Mutating a nanobody against a Blautia sigma factor

The target is a sigma-70 family RNA polymerase sigma factor from Blautia, possibly a single domain of it.

Target sequence: MVILQAESAELHQNIAKLSEHEQFIIKSIYFEGMKQVELAKILGISKVRMSQKVSAILKKMRKMYEMG

Starting nanobody, numbered sequentially: QVQLVESGGGLVQAGGSLRLSCGASGTTDPVYIMGWYRQASGKQRELVASIIRGGSTNYADSVKGRFTISRDNAKNTVYLQMNSLKPEDTAVYYCKAYPLGPFSVSGYWGQGTQVTVSS

In silico complex, binder last:
């Protein structure tokens, strides 16, 4: 069931406004289902820093939705 | 289809050097991360080194100072220069790449290349 196609399109447009680094993180976790621990190993950062990056990206995206 | 082709494996004596190459084809998306993993017989596959498009690198502790990862973004090719090789470096080495697609960032594996370090 595709109830929110307009929001889905806006989601992808807002993701595209993120840096390559931010896009990789968000797409890996939420689109590919990668565990944050595994992604942190690939990027060479701690679990805590990964969690902080994820939180910061989500906050940034929330502001994009509020302004659009 | 994204395809990864590895080369450069072989048999080498301890203390020797090898250079692995891996080219990615079949995508127009930027390949954000490329890296090397290895799997010794009877063990789990482990990350050896990774490099992002911007050049930042990450290394497993066991190879720091001996291995160097680099990439040629125009060719979508990643290299692993392996110096001061030890018998414990013996493994199948796998290339992995993550194209940054508009809807996905699926990782793709190469077929693997055998590296054997004799004492």
């Amino acid at each position: 069931m595709v109830i929110l196609q307009a929001e889905s399109a806006e989601l992808h447009q807002n993701i595209a406004k993120l840096s390559e680094h931010e896009q990789f993180i968000i797409k890996s976790i939420y689109f590919e289902g990668m565990k944050q621990v595994e992604l942190a190993k690939i990027l060479g950062i701690s679990k805590v820093r990964m969690s902080q990056k994820v939180s910061a990206i989500l906050k940034k995206m929330r502001k994009m939705y509020e302004m659009g | 289809q994204v395809q990864l082709v590895e080369s450069g494996g072989g048999l080498v004596q301890a203390g020797g050097s090898l250079r692995l190459s891996c080219g990615a084809s079949g995508t127009t998306d930027p390949v954000y991360i490329m890296g090397w993993y290895r799997q010794a017989s009877g063990k789990q596959r482990e990350l050896v080194a990774s490099i992002i498009r911007g050049g930042s690198t990450n290394y497993a502790d066991s190879v720091k100072g001996r291995f160097t990862i680099s990439r040629d973004n125009a060719k979508n090719t990643v290299y692993l220069q392996m110096n001061s090789l030890k018998p414990e470096d013996t493994a199948v080495y796998y290339c992995k790449a993550y194209p940054l697609g508009p809807f996905s960032v699926s990782g793709y594996w190469g077929q693997g290349t055998q590296v054997t370090v004799s004492s």

All structures here are predicted, and every verdict on binding is computed from their interfaces rather than measured.

Step 1 mutates the binder's Tyr32 to Lys, Asn58 to Glu and Leu100 to Ile. On the target, Tyr32 touches Glu20, His21 and Phe24, Asn58 touches Lys41 and Gly44, and Leu100 touches Glu20, Gln23 and Phe24. The variant's predicted affinity is far lower than that of the parent, the best design so far. No reliable pose emerges, so the loss cannot be traced to any one mutation.

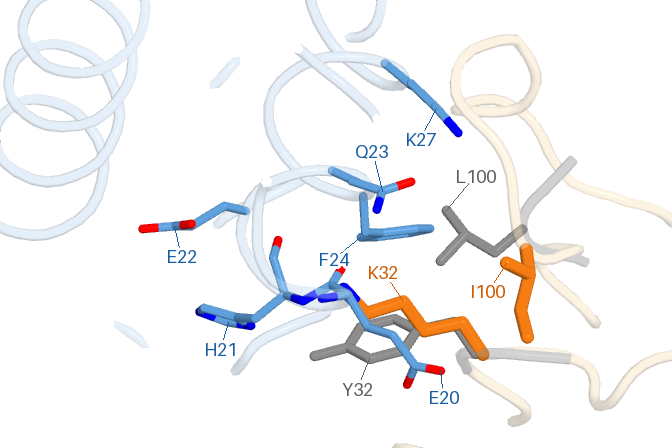
Tyr32 to Lys and Leu100 to Ile are overlaid on the parent's pose, with old side chains gray, new ones orange, and target residues, including Glu20, His21 and Phe24, blue. The close-ups each come from a single predicted structure, whose polar contacts are dashed; some don't hold up in repeat predictions, and the text doesn't count them.

Step 2 mutates Tyr98 to Leu, replacing a CDR3 ring that lies against target Phe24, Met34 and Ile42. The binder's predicted hold on the target loosens. Leucine keeps only Phe24, probably because it is too short to span this hydrophobic patch. Binder Ser106 also loses its hydrogen bond to target Glu32.

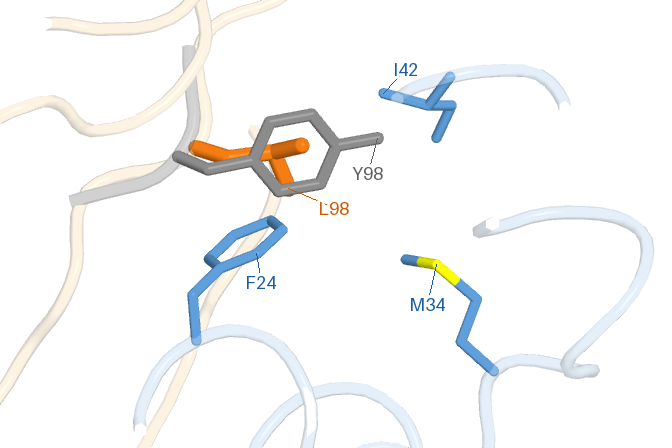
Tyr98 to Leu is shown with target Phe24, Met34 and Ile42.

Step 3 mutates Ile33 to Val in CDR1, where the isoleucine touches target Phe24 and Ile42. This pushes predicted binding upward, and the variant becomes the parent. Valine touches only Phe24 in this model, while framework Leu47 gains contact with target Lys41. Removing a methyl group may let the binder settle more comfortably.

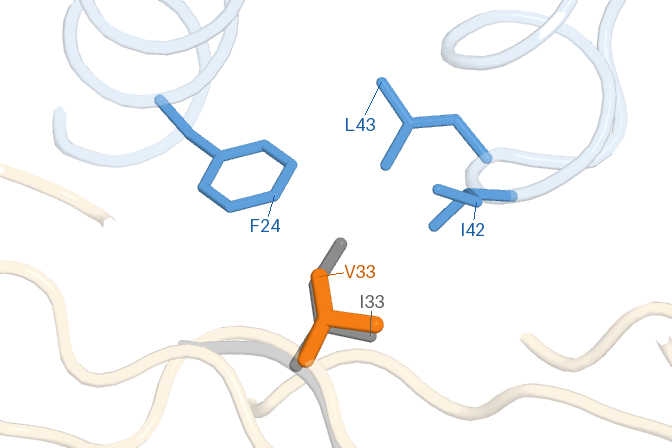
Ile33 to Val is shown with target Phe24, Ile42 and Leu43.

Step 4 mutates Pro30 to Ile, at a CDR1 position that grazes target Glu20. Predicted binding holds steady, and the parent stays. Isoleucine likewise only grazes Glu20. Binder Ser104 and Ser106 gain hydrogen bonds to target Glu32 while Tyr98 slips off target Met34 and Ile42, changes that may cancel.

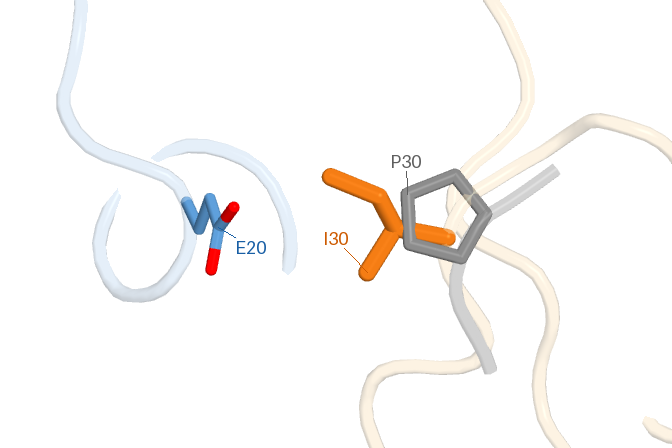
Pro30 to Ile appears beside target Glu20.

Step 5 mutates Tyr32 to Gln, Val33 to Asp and Val105 to Ile. All three old residues touch target Phe24, and Val105 also meets target Lys27, Ser28 and Glu32. The nanobody ends up a far weaker predicted binder, with no dependable pose. Polar and charged groups plausibly suit the Phe24 ring poorly, although the mutations are not tested separately.

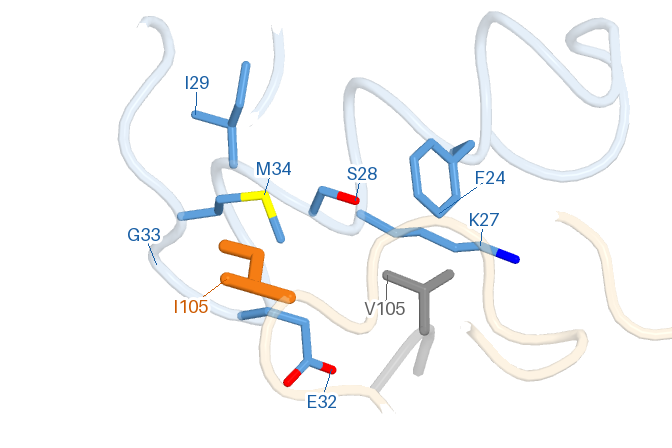
Val105 to Ile is overlaid on the parent's pose near target Phe24, Lys27, Ser28 and Glu32.

Step 6 mutates Ser106 to Asp, replacing a CDR3 residue that hydrogen bonds to target Glu32. Predicted affinity is lower than the parent's. The aspartate makes a backbone hydrogen bond to Glu32 but brings two negative charges close together, and their repulsion is the likely cost.

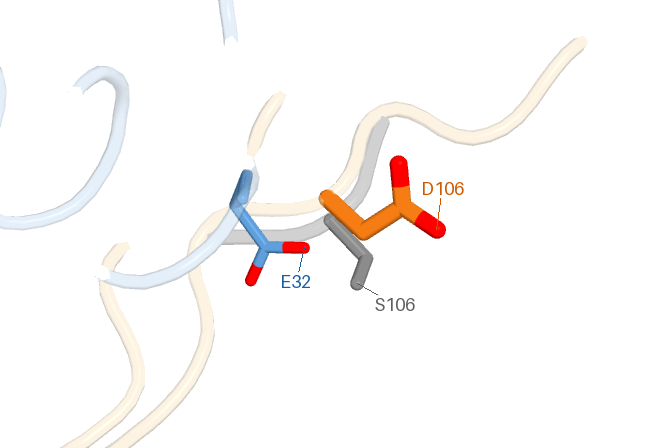
Ser106 to Asp appears beside target Glu32.

Step 7 mutates Pro30 to Ile, Gly54 to Asp and Pro99 to Leu. Pro30 brushes target Glu20, and the other two have no lasting target contact. The modelled hold tightens, and all three mutations pass into the new parent. Ile30 now rests against Glu20, while Asp54 and Leu99 still lack steady partners. Binder Ile52 gains target Leu43 and Leu100 gains target Lys27, though Ser106 loses its bond to target Glu32. Since Ile30 alone made little difference, the other mutations probably contribute, perhaps by reshaping the loops.

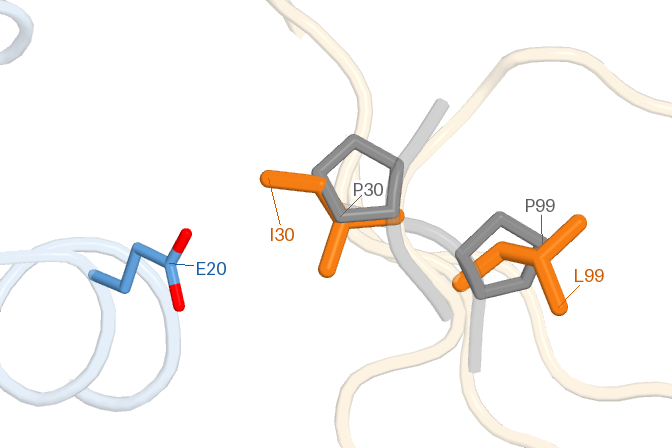
Pro30 to Ile and Pro99 to Leu are shown with target Glu20.

Step 8 mutates Val33 to Tyr, Ser50 to Ile and Ser104 to Tyr. In this parent, Val33 touches target Phe24 and Ile42, Ser50 hydrogen bonds to the Ile42 backbone, and Ser104 skims target Lys27 and Glu32. Together the mutations push predicted binding downward. Tyr33 bonds to the Ile42 backbone but leaves Phe24, Ile50 trades its hydrogen bond for contact with target Leu43, and Tyr104 stays peripheral. The added bulk may displace neighbours, since binder Ile30 and Ile52 lose their packing.

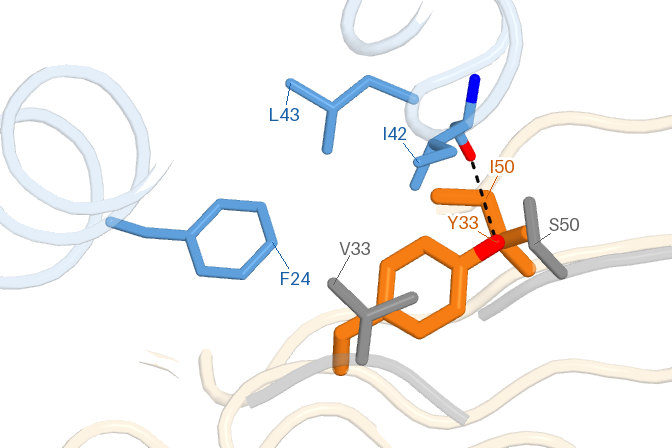
Val33 to Tyr and Ser50 to Ile are shown with target Phe24, Ile42 and Leu43.

Step 9 mutates Ile52 to Glu, Tyr98 to Thr and Ser104 to Leu. Ile52 touches target Leu43, Tyr98 covers the patch around target Phe24, and Ser104 makes only glancing contact. Predicted binding weakens sharply, and the variant cannot be placed with confidence. A charge beside Leu43 and the loss of the tyrosine ring are both plausible causes.

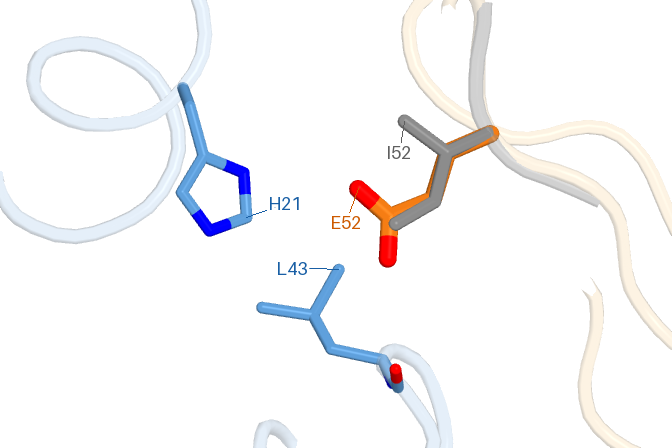
Ile52 to Glu is overlaid on the parent's pose near target His21 and Leu43.

Step 10 mutates Asn58 to His in CDR2. The asparagine hydrogen bonds to the backbone of target Lys41 and lies against target Gly44. The variant is predicted to bind much like the parent, which is retained. Histidine keeps the Gly44 contact without the hydrogen bond, suggesting that this bond adds little.

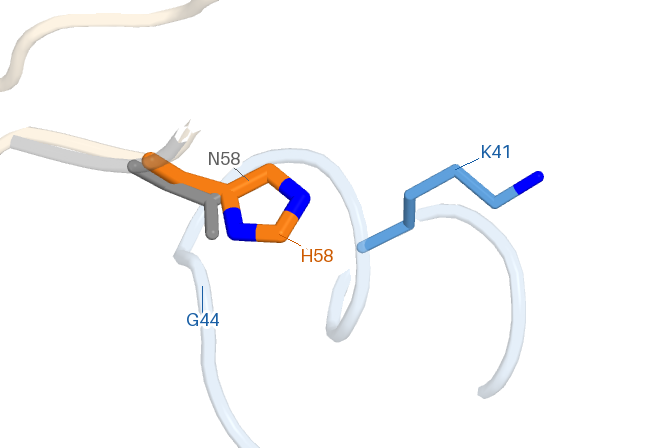
Asn58 to His is shown with target Lys41 and Gly44.

Step 11 mutates Ile30 to Leu, Tyr32 to Ser and Val105 to Gln. Ile30 touches target Glu20, Tyr32 hydrogen bonds to target His21, and both Tyr32 and Val105 press against target Phe24. Computed affinity is far lower than the parent's. There is no trustworthy pose to inspect, but serine and glutamine would probably strip nonpolar cover from Phe24.

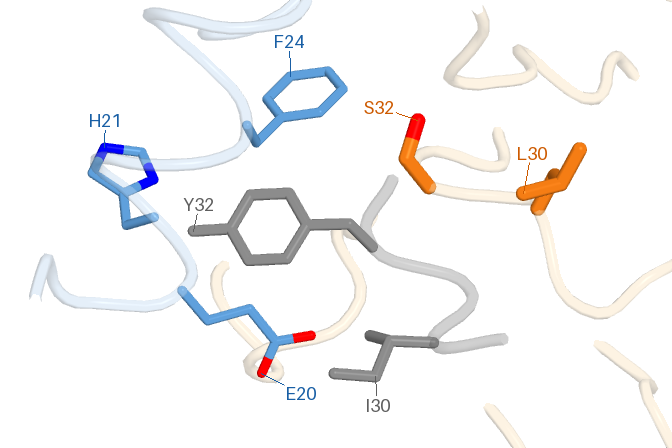
Tyr32 to Ser and Ile30 to Leu are shown with target Glu20, His21 and Phe24.

Step 12 mutates Val33 to Tyr, Leu100 to Glu and Pro102 to Gly. On the target, Val33 touches Phe24 and Ile42, Leu100 touches Glu20, Gln23, Phe24 and Lys27, and the Pro102 backbone bonds to Lys27. The predicted hold loosens greatly. Glu100 forms a salt bridge with Lys27 and Gly102 keeps the backbone bond, but Tyr33 again leaves Phe24, and binder Ile30, Ser50 and Ile52 lose contacts. A new salt bridge apparently cannot repay such widespread disruption.

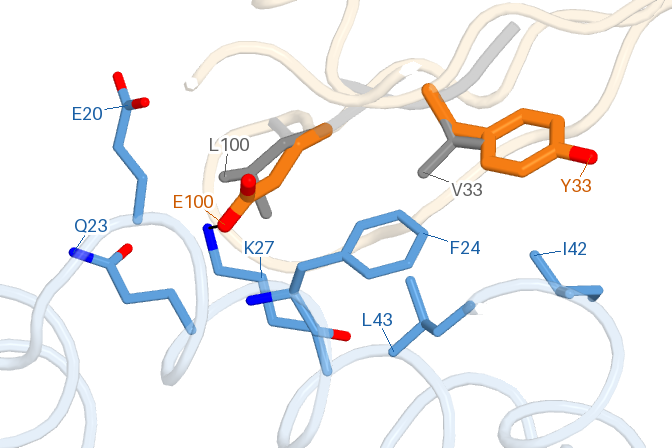
Leu100 to Glu and Val33 to Tyr appear among target residues including Phe24, Lys27 and Ile42.

Step 13 mutates Tyr98 to Val, removing the ring that spans target Phe24, Met34 and Ile42. This pushes predicted binding steeply downward. Valine reaches only Phe24, and no other contacts change, which points to the uncovered Met34 and Ile42 as the cause.

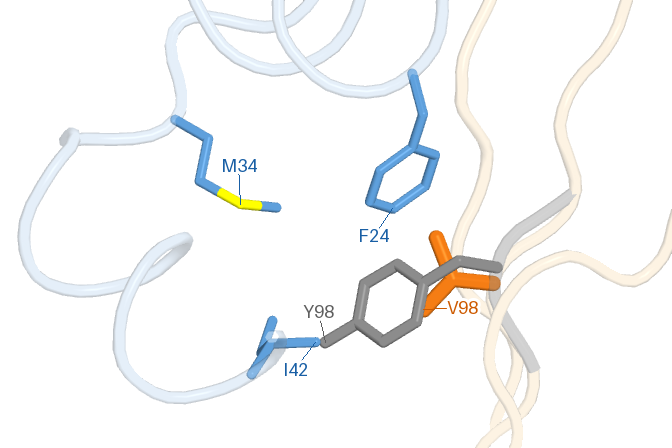
Tyr98 to Val is shown with target Phe24, Met34 and Ile42.

Step 14 mutates Tyr98 to Glu, over the same hydrophobic patch. Predicted binding weakens. Glutamate, like leucine and valine, retains only target Phe24, so the shared problem seems to be the missing breadth of the ring. The contacts do not explain why glutamate costs less than valine.

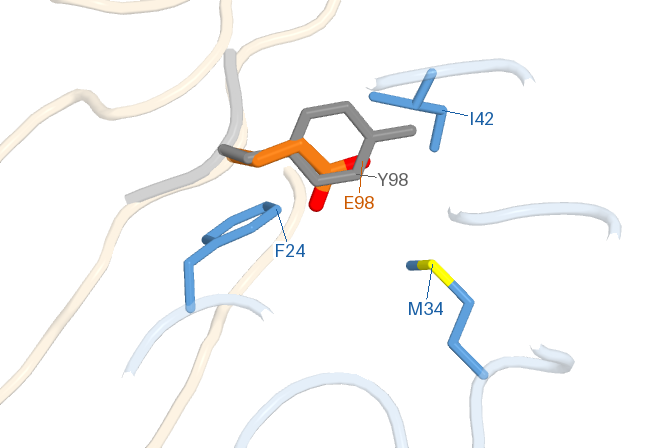
Tyr98 to Glu is shown with target Phe24, Met34 and Ile42.

Step 15 mutates Arg53 to Lys in CDR2, where the arginine lies along target Glu20 and forms a salt bridge with it. The variant ends up level with the parent in predicted binding and is not carried forward. Lysine loses the packing but keeps the salt bridge, so either positive side chain appears to serve.

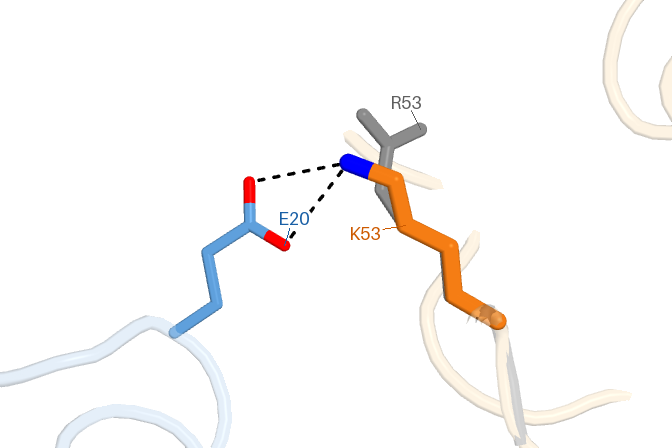
Arg53 to Lys appears beside target Glu20.

Step 16 mutates Phe103 to Met, replacing a CDR3 ring that rests on target His12. Predicted affinity is similar, and the parent stands. Methionine touches both His12 and target Phe31, suggesting that a flexible hydrophobic chain can substitute for the ring here.

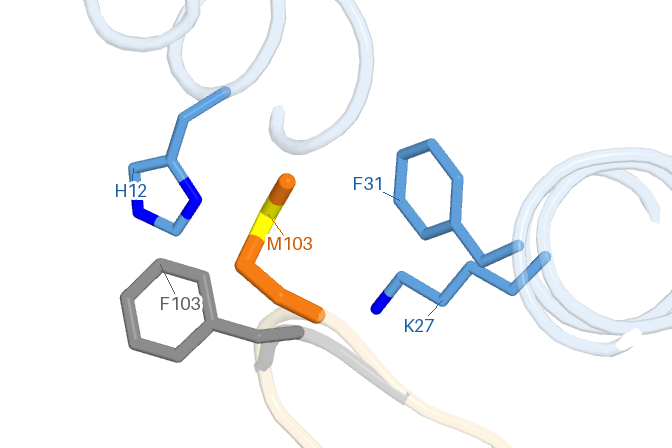
Phe103 to Met is shown with target His12, Lys27 and Phe31.

Step 17 mutates Val33 to Phe, Phe103 to Ser and Val105 to Asp. On the target, Val33 touches Phe24 and Ile42, Phe103 touches His12, and Val105 sits against Phe24, Lys27 and Ser28 with a backbone bond to Glu32. The modelled hold becomes much looser. Phe33 keeps its partners, but Ser103 hardly reaches the target, and Asp105 gives up the valine's contacts and lies near Glu32. Lost packing and charge repulsion probably combine, although no mutation is isolated.

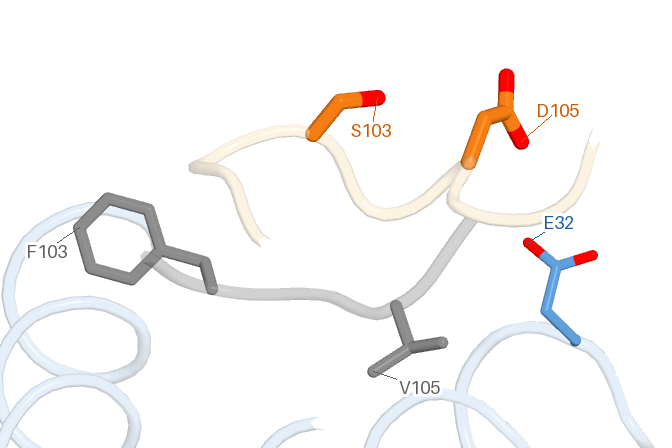
Val105 to Asp and Phe103 to Ser are shown with target Glu32, with the parent overlaid on the variant's pose.

Step 18 mutates Asn58 to Asp, at the position facing target Lys41 and Gly44. Predicted binding holds steady, and the parent is kept. Aspartate retains Gly44 but loses the Lys41 hydrogen bond, and binder Ser50 loses its bond to target Ile42. Neither bond seems essential.

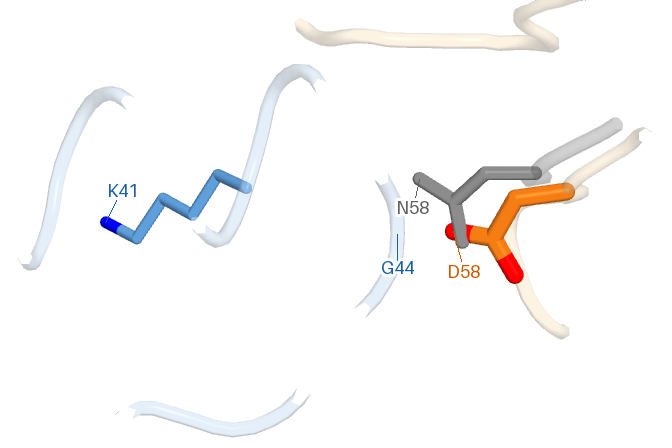
Asn58 to Asp is shown with target Lys41 and Gly44.

Step 19 mutates Tyr32 to Pro, Ser50 to Asn and Gly101 to Glu. Tyr32 touches target Glu20, His21 and Phe24, Ser50 bonds to target Ile42, and the Gly101 backbone bonds to target Lys27. The nanobody ends up a far weaker predicted binder, without a credible pose. Besides removing a ring, these mutations may distort the loops, since adding proline and removing glycine both restrict the backbone.

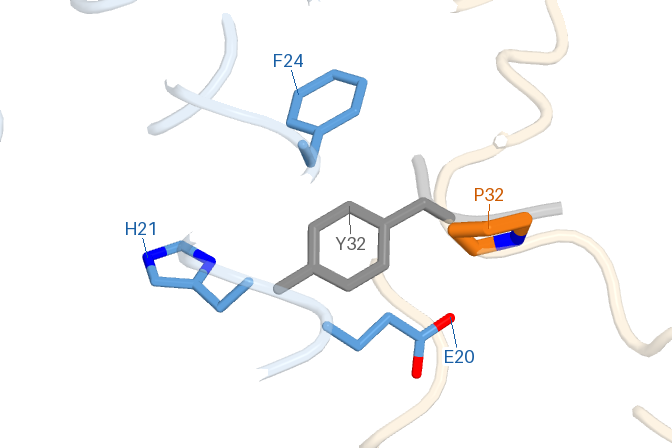
Tyr32 to Pro is shown with target Glu20, His21 and Phe24.

The best design overall is the parent made in step 7, which carries Pro30 to Ile, Ile33 to Val, Gly54 to Asp and Pro99 to Leu. Its interface is modelled with confidence, and it is predicted to bind far better than the starting nanobody.

Final sequence: QVQLVESGGGLVQAGGSLRLSCGASGTTDIVYVMGWYRQASGKQRELVASIIRDGSTNYADSVKGRFTISRDNAKNTVYLQMNSLKPEDTAVYYCKAYLLGPFSVSGYWGQGTQVTVSS

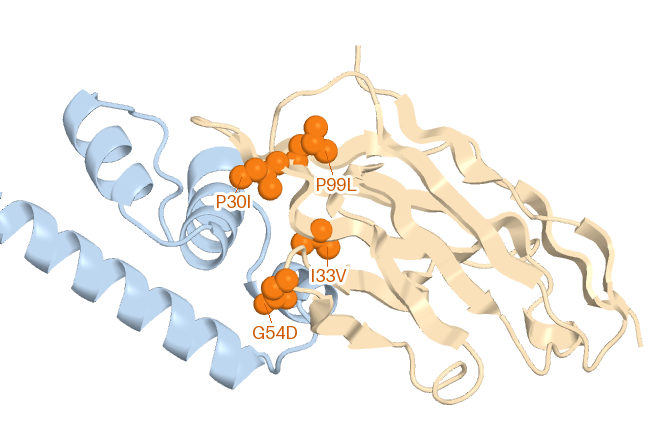
The final complex has the target in pale blue and the binder in pale orange, with side chains that differ from the start as orange spheres.

The predictions favor a binder that surrounds target Phe24 with nonpolar surface, supplied here by Tyr32, Val33, Tyr98, Leu100 and Val105. The clearest need is a broad ring at binder position 98 that also reaches target Met34 and Ile42. Position 33 favors a small hydrophobic residue, with valine ahead of isoleucine. Tyr32, Leu100 and Val105 appear worth keeping, though that evidence comes only from combined mutations.

Around this core, the favored design sets Ile30 and a positive residue at position 53 against target Glu20, and Ile52 against target Leu43. The edges are more tolerant: binder position 53 accepts Arg or Lys, 58 accepts Asn, His or Asp, and 103 accepts Phe or Met. The predictions argue against shrinking Tyr98 and against placing negative charge near target Glu32, as at binder position 106 and probably 105. More tentatively, they also disfavor large rings at position 33.